Substitutions in a nanobody designed against a fungal CID domain

The target is a CID domain-containing protein from Dothideomycetes, possibly one domain of a longer chain. The binder is a 125-residue nanobody.

Target sequence: MAFTEDSLKAKLSSLNETQEAISTVGQWILFHRRHAERIAQVWIQRMRESTPSKKLVLIYLANEITQTSKMRKKEEFLRAFEPILADATQIAYKGSPADTQNKIRRVVEVWRQRNIFNPAVQQEVREEA

Starting nanobody: DVQLVESGGGLVQPGGSLRLSCAASGRTIRNDTVGWFRQAPGKEREFVVAINWLDFTKDAVSLEGRFTISRDNAKNTVYLQINSLRPEDTAVYYCASGLGLVTLIPTDPSSYDYWGQGTLVTVSS

Predicted complex (target, then binder):
Amino acid sequence: MAFTEDSLKAKLSSLNETQEAISTVGQWILFHRRHAERIAQVWIQRMRESTPSKKLVLIYLANEITQTSKMRKKEEFLRAFEPILADATQIAYKGSPADTQNKIRRVVEVWRQRNIFNPAVQQEVREEA
Amino acid sequence: DVQLVESGGGLVQPGGSLRLSCAASGRTIRNDTVGWFRQAPGKEREFVVAINWLDFTKDAVSLEGRFTISRDNAKNTVYLQINSLRPEDTAVYYCASGLGLVTLIPTDPSSYDYWGQGTLVTVSS
């Protein structure tokens, strides 16, 4: 399926907290890694516009994309998310209830343990959660 | 070193239930995907059920929901509840652990890094 920004926005709007939704949207995004920078910019804009529960789901989506990219040794999404990830983490964390904050911290800790992002970004992200 | 130790196997009658345990040491498994596999005599090792670190679960459809996984992070232990046991469930049951992805729970044994020695479940015919 061809990439358009409108298709991405529609998929982000349909996203929910189920494993199936996150995996389906994540695989479609991963197929379009040549558009990684544009995808990351649309993703963080949606983060800014979303409810706290949707922000957590967007964090899970970023996790799916970046951990899969790390495993496959494809750097496009890692490079695209690294410059925005601290800001996105702060946005998701600051407006969320405690249960959601705990889930965000768990994701951030797993990113650190698995060395998903470069050390400077890992430290910056950890400070925001 | 990482060790996974299964326990709870034994001889049961058809229709019965068993709870298997997988106790981990040398590594905290709360951030892992932990799965159960089984191997019947003369058969290949097959996926049964797994749970990832965000508590998403996946089970083998052919097992009709009779196998349920749970995790106790305080005890660093994963459980397999097996209900409505059938003679064809006779197998050695293995616990396996790997980092896994958030959403994709792998069913291929090669995706798991650590393995227990197994516990035998025998269902009398």
């Amino acid at each position: 399926m061809a990439f358009t920004e409108d298709s991405l926005k529609a998929k982000l709007s349909s996203l929910n907290e189920t494993q199936e939704a996150i995996s389906t949207v994540g695989q479609w995004i991963l197929f379009h890694r040549r558009h990684a920078e544009r995808i990351a910019q649309v993703w963080i804009q949606r983060m800014r516009e979303s409810t706290p529960s949707k922000k957590l789901v967007l964090i899970y989506l970023a996790n799916e994309i970046t951990q899969t990219s790390k495993m496959r040794k494809k750097e496009e999404f890692l490079r695209a998310f690294e410059p925005i990830l601290a800001d996105a983490t702060q946005i998701a964390y600051k407006g969320s209830p405690a249960d959601t904050q705990n889930k965000i911290r768990r994701v951030v800790e797993v990113w650190r343990q698995r060395n998903i992002f470069n050390p400077a970004v890992q430290q910056e992200v950890r400070e925001e959660a | 070193d990482v060790q996974l130790v299964e326990s709870g196997g034994g001889l049961v009658q058809p229709g019965g239930s068993l709870r298997l345990s997988c106790a981990a040491s040398g590594r905290t498994i709360r951030n892992d995907t932990v799965g159960w596999f089984r191997q019947a005599p003369g058969k290949e090792r097959e996926f049964v059920v797994a749970i990832n670190w965000l508590d998403f679960t996946k089970d083998a459809v052919s097992l009709e929901g009779r196998f349920t996984i749970s995790r106790d992070n305080a005890k660093n232990t994963v459980y397999l509840q097996i209900n409505s046991l059938r003679p064809e469930d006779t197998a050695v049951y293995y616990c396996a652990s790997g980092l896994g992805l958030v959403t994709l729970i792998p069913t291929d044994p090669s995706s798991y890094d650590y393995w227990g020695q197994g516990t035998l479940v025998t269902v009398s015919s």

The site is mostly helical, comprising target Q19, E20, I22, S23, Y60, N63, E64, Q67, T68, M71, R106, V107, V110, Q113 and R114, plus loop residues E17 and T18. Numbering runs sequentially along each chain, without an antibody scheme.

All structures and outcomes here are computed, and none is measured in a laboratory. Each step makes substitutions in the incumbent, the best nanobody so far, and they carry forward only if the variant replaces it.

1. What does W53L/L104F do to the starting design? Prediction: the modelled interface deteriorates. In CDR2, W53 lies against target N63, V107 and V110, with a backbone hydrogen bond to target R106, while L104 in CDR3 has no steady partner. The variant cannot be placed reliably. Losing the broad ring is a plausible cause, though neither substitution is isolated.

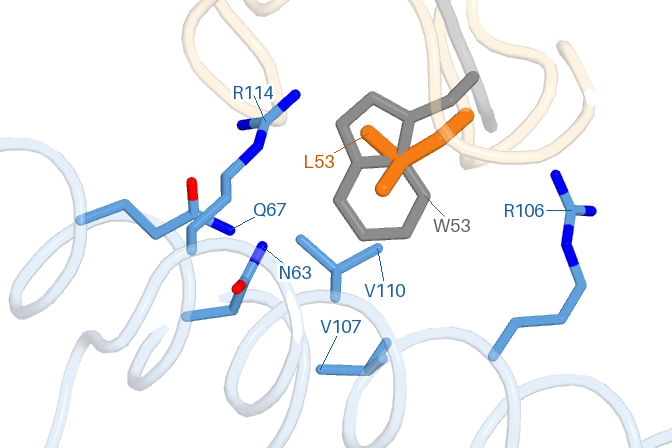
W53L near target N63, V107 and V110, with the old side chain gray, the new one orange and target residues blue. Only one of the repeated predictions is pictured each time, with dashes for its possible hydrogen bonds; the text goes by what most predictions agree on, which may be fewer bonds.

2. How does W53Q/G100F/L101D/T103D fare? Prediction: it scores below the incumbent, and its position is uncertain. In CDR3, G100 had a backbone hydrogen bond to target R114, L101 touched target M71, and T103 met target I22 and hydrogen-bonded to target E64. Aspartate might repel that glutamate, and glutamine lacks the nonpolar surface of W53.

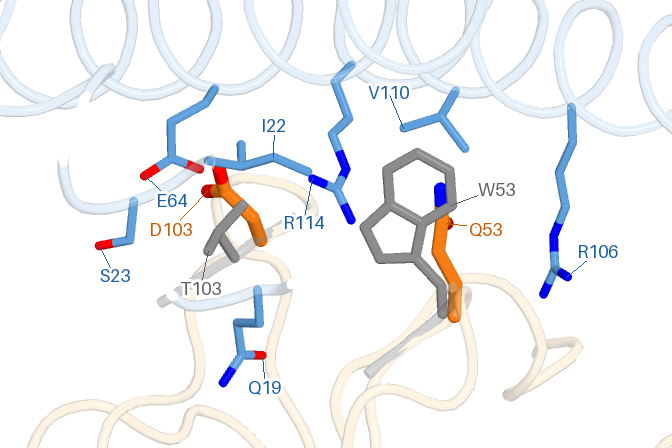
W53Q and T103D, with the variant laid onto the earlier pose, near target I22, E64 and V110.

3. What follows from L54R/T103R? Prediction: the pair is strongly deleterious, leaving no trustworthy pose. L54 in CDR2 rested on target Y60, and T103 sat between target I22 and E64. Arginine could in principle pair with E64, but long, charged side chains may suit these close contacts poorly.

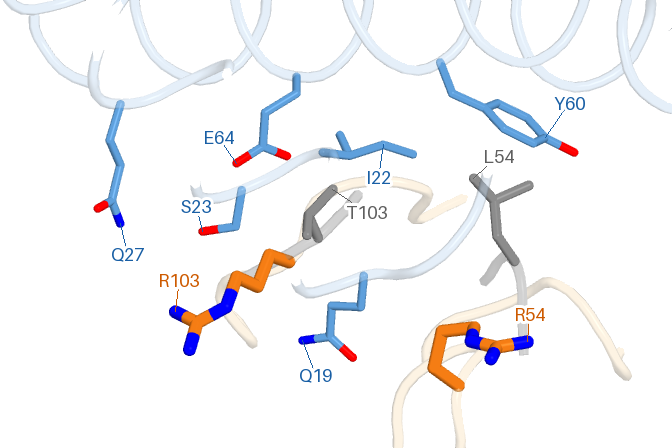
T103R and L54R near target I22, Y60 and E64.

4. What is the effect of F56L alone? Prediction: it is expected to hurt. F56 in CDR2 lies against target Q19, and with leucine the complex is no longer modelled with confidence. Both side chains are hydrophobic, so the ring's size or flat face probably matters.

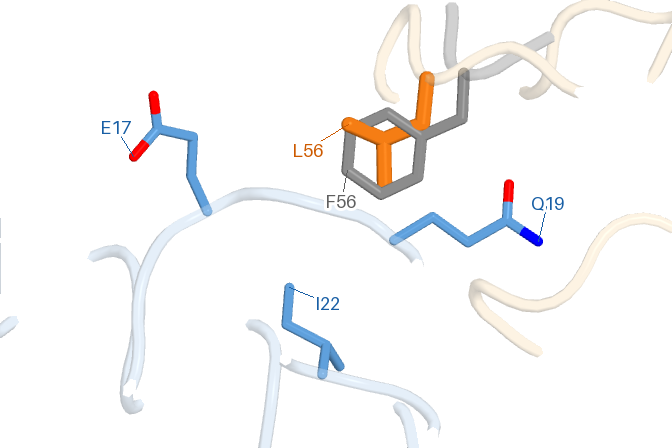
F56L beside target E17, Q19 and I22.

5. Where does R30H/L54F/F56L/L99A stand? Prediction: below the incumbent, with no dependable placement. R30 in CDR1 and L99 in CDR3 made backbone hydrogen bonds to target R106 and R114 respectively, while L54 and F56 met target Y60 and Q19. F56L is already unfavorable alone, so little can be inferred about the others.

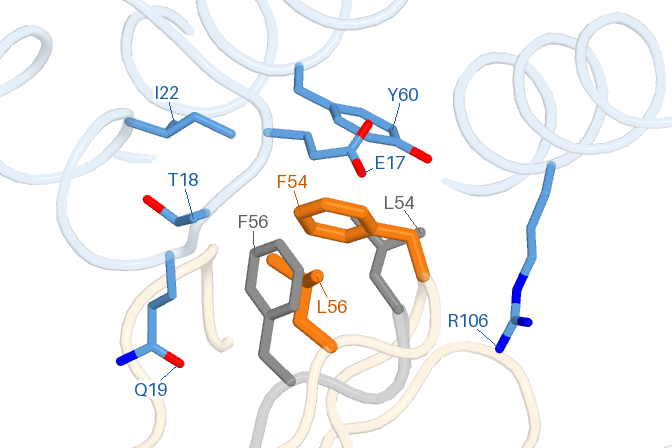
F56L and L54F near target Q19, I22 and Y60.

6. What about V34M/L99K/L101T/V102T? Prediction: the set is neutral, and the incumbent stays. Position 34 in CDR1 has no steady contact either way. K99 only grazes target R114, losing the backbone hydrogen bond, and T101 meets target Q67 instead of M71. T102 settles against target E64, which valine only brushed, and T103 gains target Y60. Gains and losses may cancel.

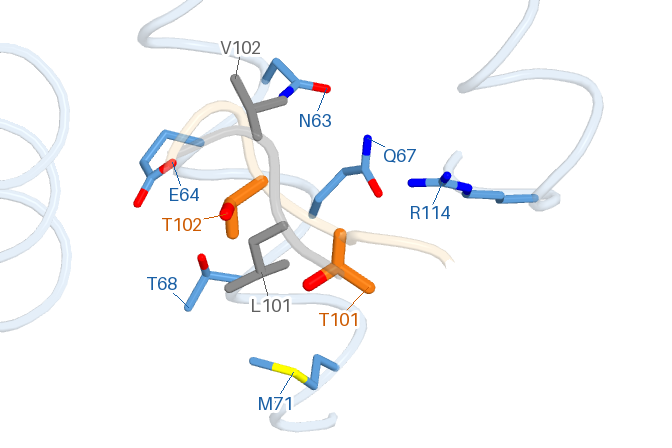
L101T and V102T near target E64, Q67 and M71.

7. How does W53D/L99K/L101E/L104K compare? Prediction: it is computed to be unfavorable, and no clear pose emerges. Four hydrophobic side chains become charged, including W53 against target V107 and V110, and L101 against target M71. Aspartate might attract target R106, but it is a poor cover for valines.

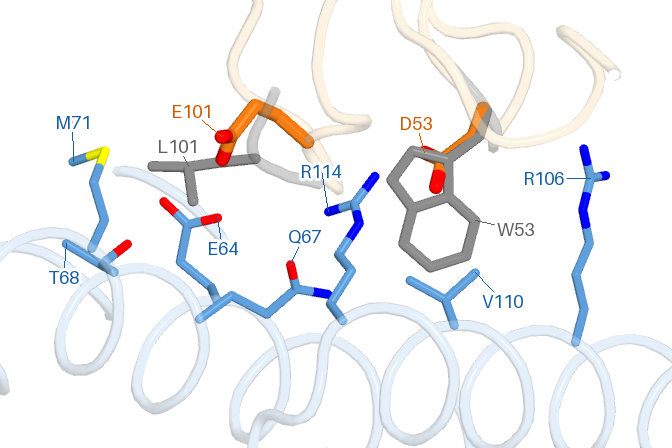
W53D and L101E, with the variant laid onto the earlier pose, near target M71, R106 and V110.

8. What happens with T33V/L99Q? Prediction: the modelled interface improves, and this variant becomes the incumbent. Position 33 in CDR1 has no steady target contact before or after, and Q99 only skims target R114, where L99 made a backbone hydrogen bond. These contacts do not explain the gain; a change in loop shape is one possibility.

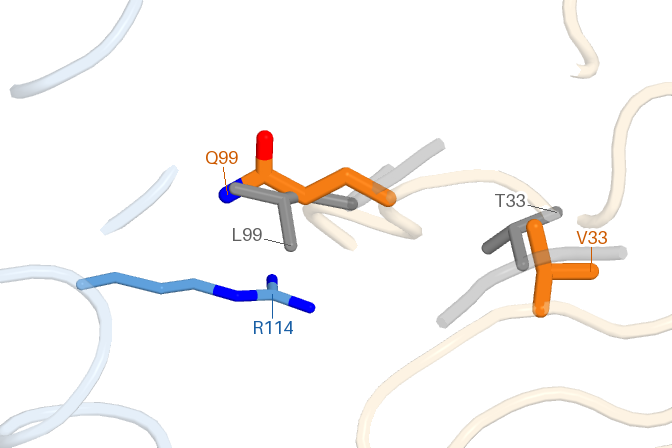
L99Q and T33V, with target R114.

9. What does R30L do on its own? Prediction: it is deleterious. In the new incumbent, R30 packs against target R106 despite their shared positive charge. Leucine removes the like-charge pairing and keeps the backbone hydrogen bond, but the packing disappears. In this setting, that contact may be worth more than the relief from repulsion.

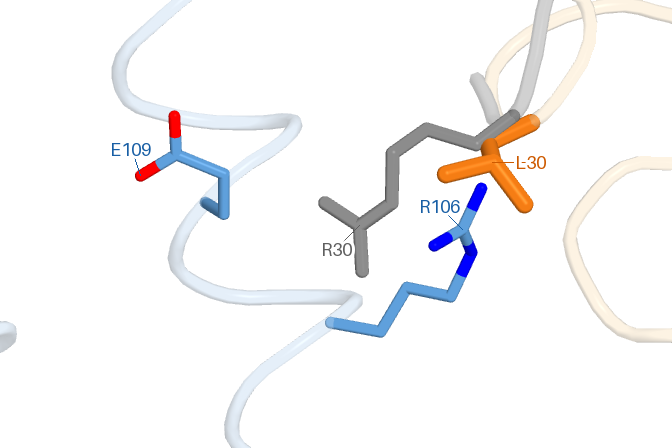
R30L beside target R106 and E109.

10. What comes of L54V/F56K/L101I/L104G? Prediction: the modelled interface deteriorates sharply, and the pose becomes unreliable. In the incumbent, F56 spans target Q19, I22 and Y60, and L104 lies on target Q19 and S23. L54 and L101 meet target Y60 and M71. Removing both the ring and the L104 side chain probably strips much of the cover around Q19.

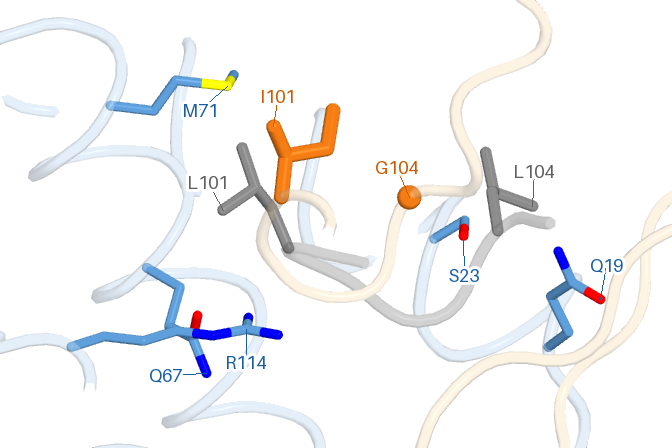
L101I and L104G near target Q19, S23 and M71.

11. How does R30L/W53F/D55G/T107P fare? Prediction: it is beneficial, and all four substitutions carry forward. L30 now packs on target R106, without the backbone hydrogen bond. F53 keeps target N63 and V110 but gives up V107 and the bond to R106. Binder positions 55 (CDR2) and 107 (CDR3) have no steady contacts before or after.

Elsewhere, F56 extends to target E17 and T18, and V102 packs on target N63, while G100 loses its bond to target R114 and L101 leaves target M71. Glycine and proline may reshape the loops, but no substitution can be credited individually. R30L, unfavorable alone, can evidently belong to a favorable set.

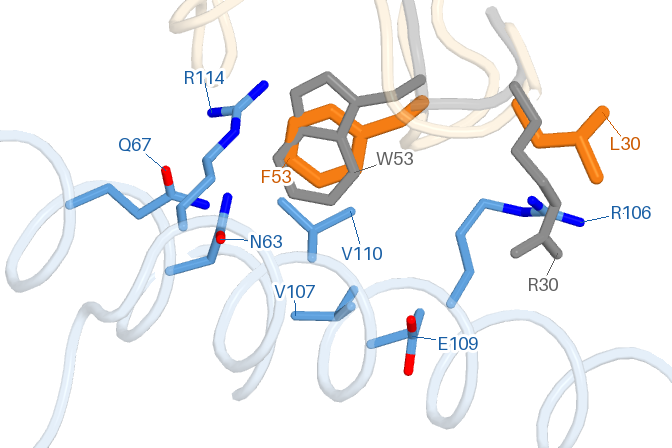
W53F and R30L near target N63, R106 and V110.

12. What is the result of L54E? Prediction: it scores far below the incumbent, with no credible placement. L54 both packs against target Y60 and hydrogen-bonds to it through the backbone. Glutamate probably pays to shed water beside that ring while offering less nonpolar surface, and nearby target K103 does not appear to compensate.

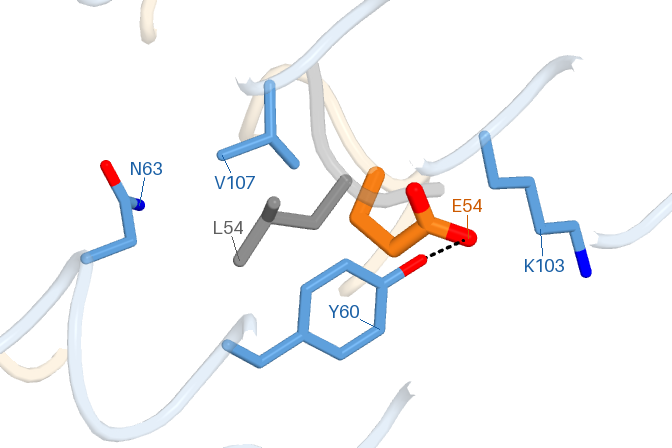
L54E near target Y60, N63, K103 and V107.

13. What does L30A/F56L/G100F/V102I do? Prediction: it is expected to hurt greatly, and the pose is left unresolved. L30 met target R106, F56 covered target E17, T18, Q19, I22 and Y60, and V102 fitted against target N63, E64 and Q67. G100 only brushed target M71 and R114. F56L is a suspect given step 4, though added bulk in CDR3 could contribute.

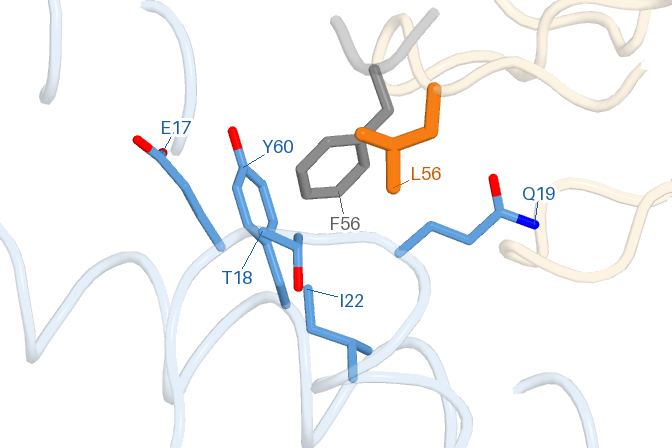
F56L near target E17, T18, Q19, I22 and Y60.

14. How does I105S compare? Prediction: it is strongly unfavorable. I105 in CDR3 packs against target Q19 and makes a backbone hydrogen bond to it, whereas serine holds no steady contact. T103 also loses target I22, and L104 loses target S23. The bulky, branched isoleucine seems to hold this whole stretch of loop in place.

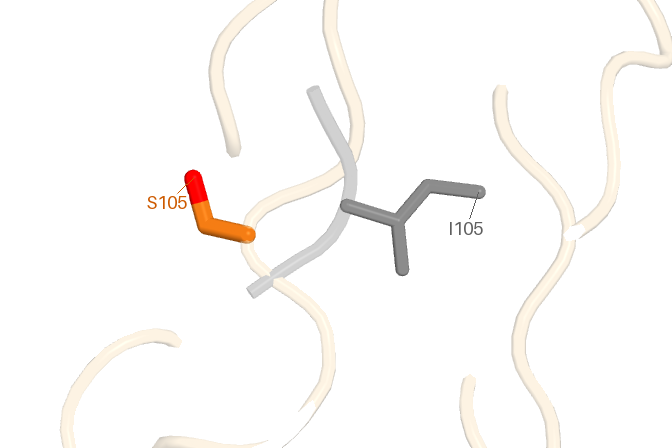
I105S, with the old binder laid onto the new pose and no target residue close enough to draw.

15. What follows from L30I/F53L/Q99R/T103I? Prediction: the modelled interface deteriorates. I30 and L53 gain backbone hydrogen bonds to target R106, but L53 loses target N63, and R99 brings like charge close to target R114. I103 adds packing on target S23 and E64, yet lacks threonine's hydroxyl and bonds to E64 only through its backbone.

G100 and L101 make contacts with target R114, and L101 regains target M71, while F56 withdraws from target E17, T18 and I22. The new contacts apparently fail to offset the losses.

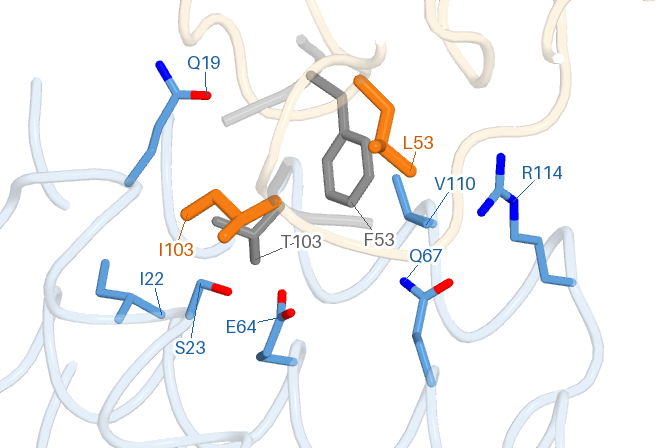
T103I and F53L near target I22, S23, E64 and V110.

16. What about L30S/F56D/T57I/L101P? Prediction: the set is highly deleterious, and the nanobody has no settled position. L30 touched target R106, T57 in CDR2 grazed target Q19, and L101 had a backbone hydrogen bond to target R114. F56D puts a small acid where a ring covered target I22 and Y60, close to acidic E17. That is a plausible cause, though not an isolated one.

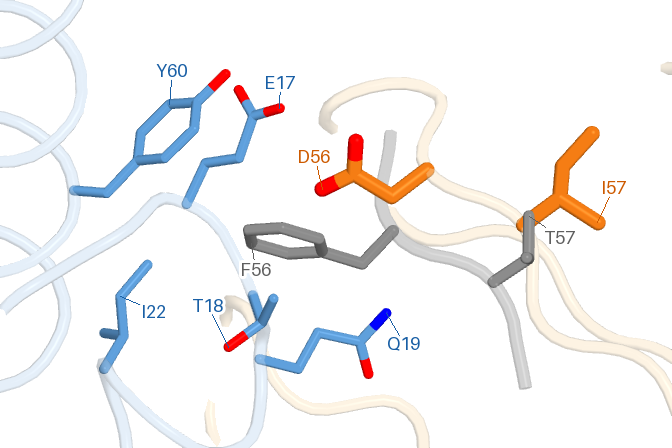
F56D and T57I near target E17, Q19, I22 and Y60.

17. Where does L30G/F53Y/L54F/I105T stand? Prediction: far below the incumbent, without a convincing pose. Glycine removes the side chain that met target R106, tyrosine adds a hydroxyl to the ring against target N63 and V110, and phenylalanine adds bulk at target Y60. Threonine makes position 105 smaller and more polar beside target Q19, which may repeat the problem of step 14.

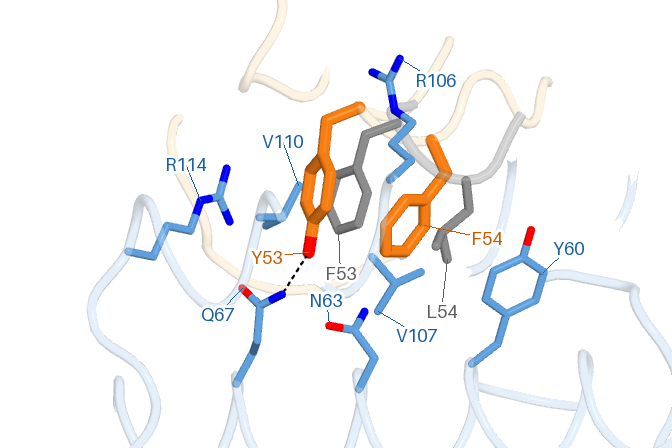
F53Y and L54F near target Y60, N63 and V110.

18. What does L101P do alone? Prediction: it is computed to be favorable and is kept. The backbone hydrogen bond from L101 to target R114 disappears, and proline has no steady target contact. Contacts therefore do not explain the gain, though proline may stiffen CDR3 in a useful shape. The result also suggests that the decline in step 16 involves the accompanying substitutions.

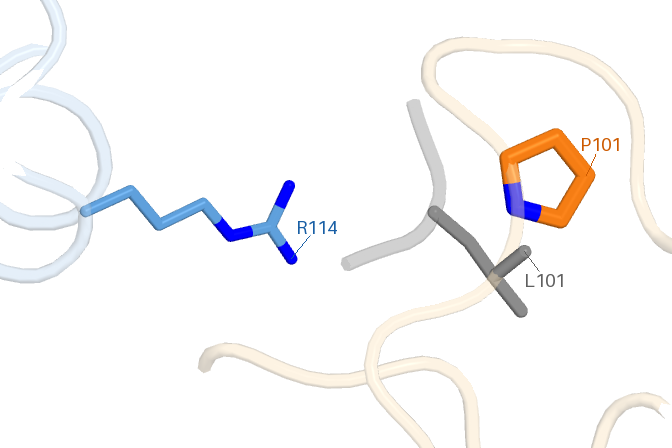
L101P, with target R114.

The best design overall carries R30L/T33V/W53F/D55G/L99Q/L101P/T107P. It scores far above the start, and its interface is predicted with confidence.

Final nanobody: DVQLVESGGGLVQPGGSLRLSCAASGRTILNDVVGWFRQAPGKEREFVVAINFLGFTKDAVSLEGRFTISRDNAKNTVYLQINSLRPEDTAVYYCASGQGPVTLIPPDPSSYDYWGQGTLVTVSS

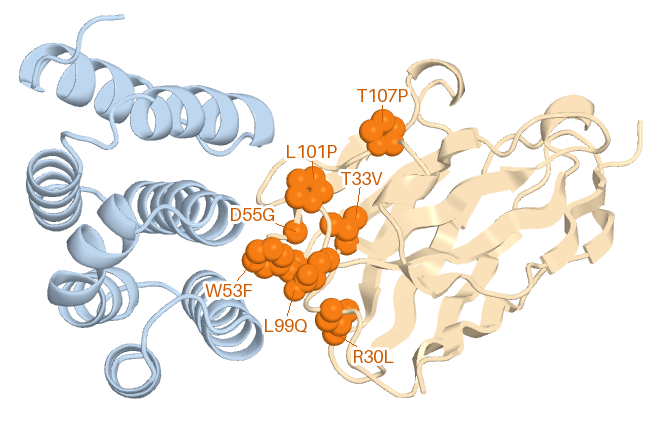
The whole final complex, with the target pale blue, the binder pale orange and side chains that differ from the start as orange spheres.

The predictions favor hydrophobic cover around target Q19, I22 and Y60. Single substitutions give the clearest support for aromatic F56, for nonpolar L54 against target Y60, and for bulky I105 against target Q19. L104 adds packing on target Q19 and S23, and the T57 backbone hydrogen-bonds to Q19.

Across the rest of the site, the favored design has an aromatic ring at position 53 against target N63 and V110, compact V102 against target N63, E64 and Q67, and T103 combining packing on target Q19 and I22 with a hydrogen bond to E64. These preferences rest on combined substitutions and are less certain. Polar N31, never varied, packs on target V110 and hydrogen-bonds to target R106, Q113 and R114. Close contact from positions 99 to 101 with target M71 or R114 appears dispensable, and proline is favored at 101.

The predictions argue against charge at binder position 54, loss of the ring at 56, and a small polar side chain at 105. More tentatively, they disfavor charged residues at 53 and 103.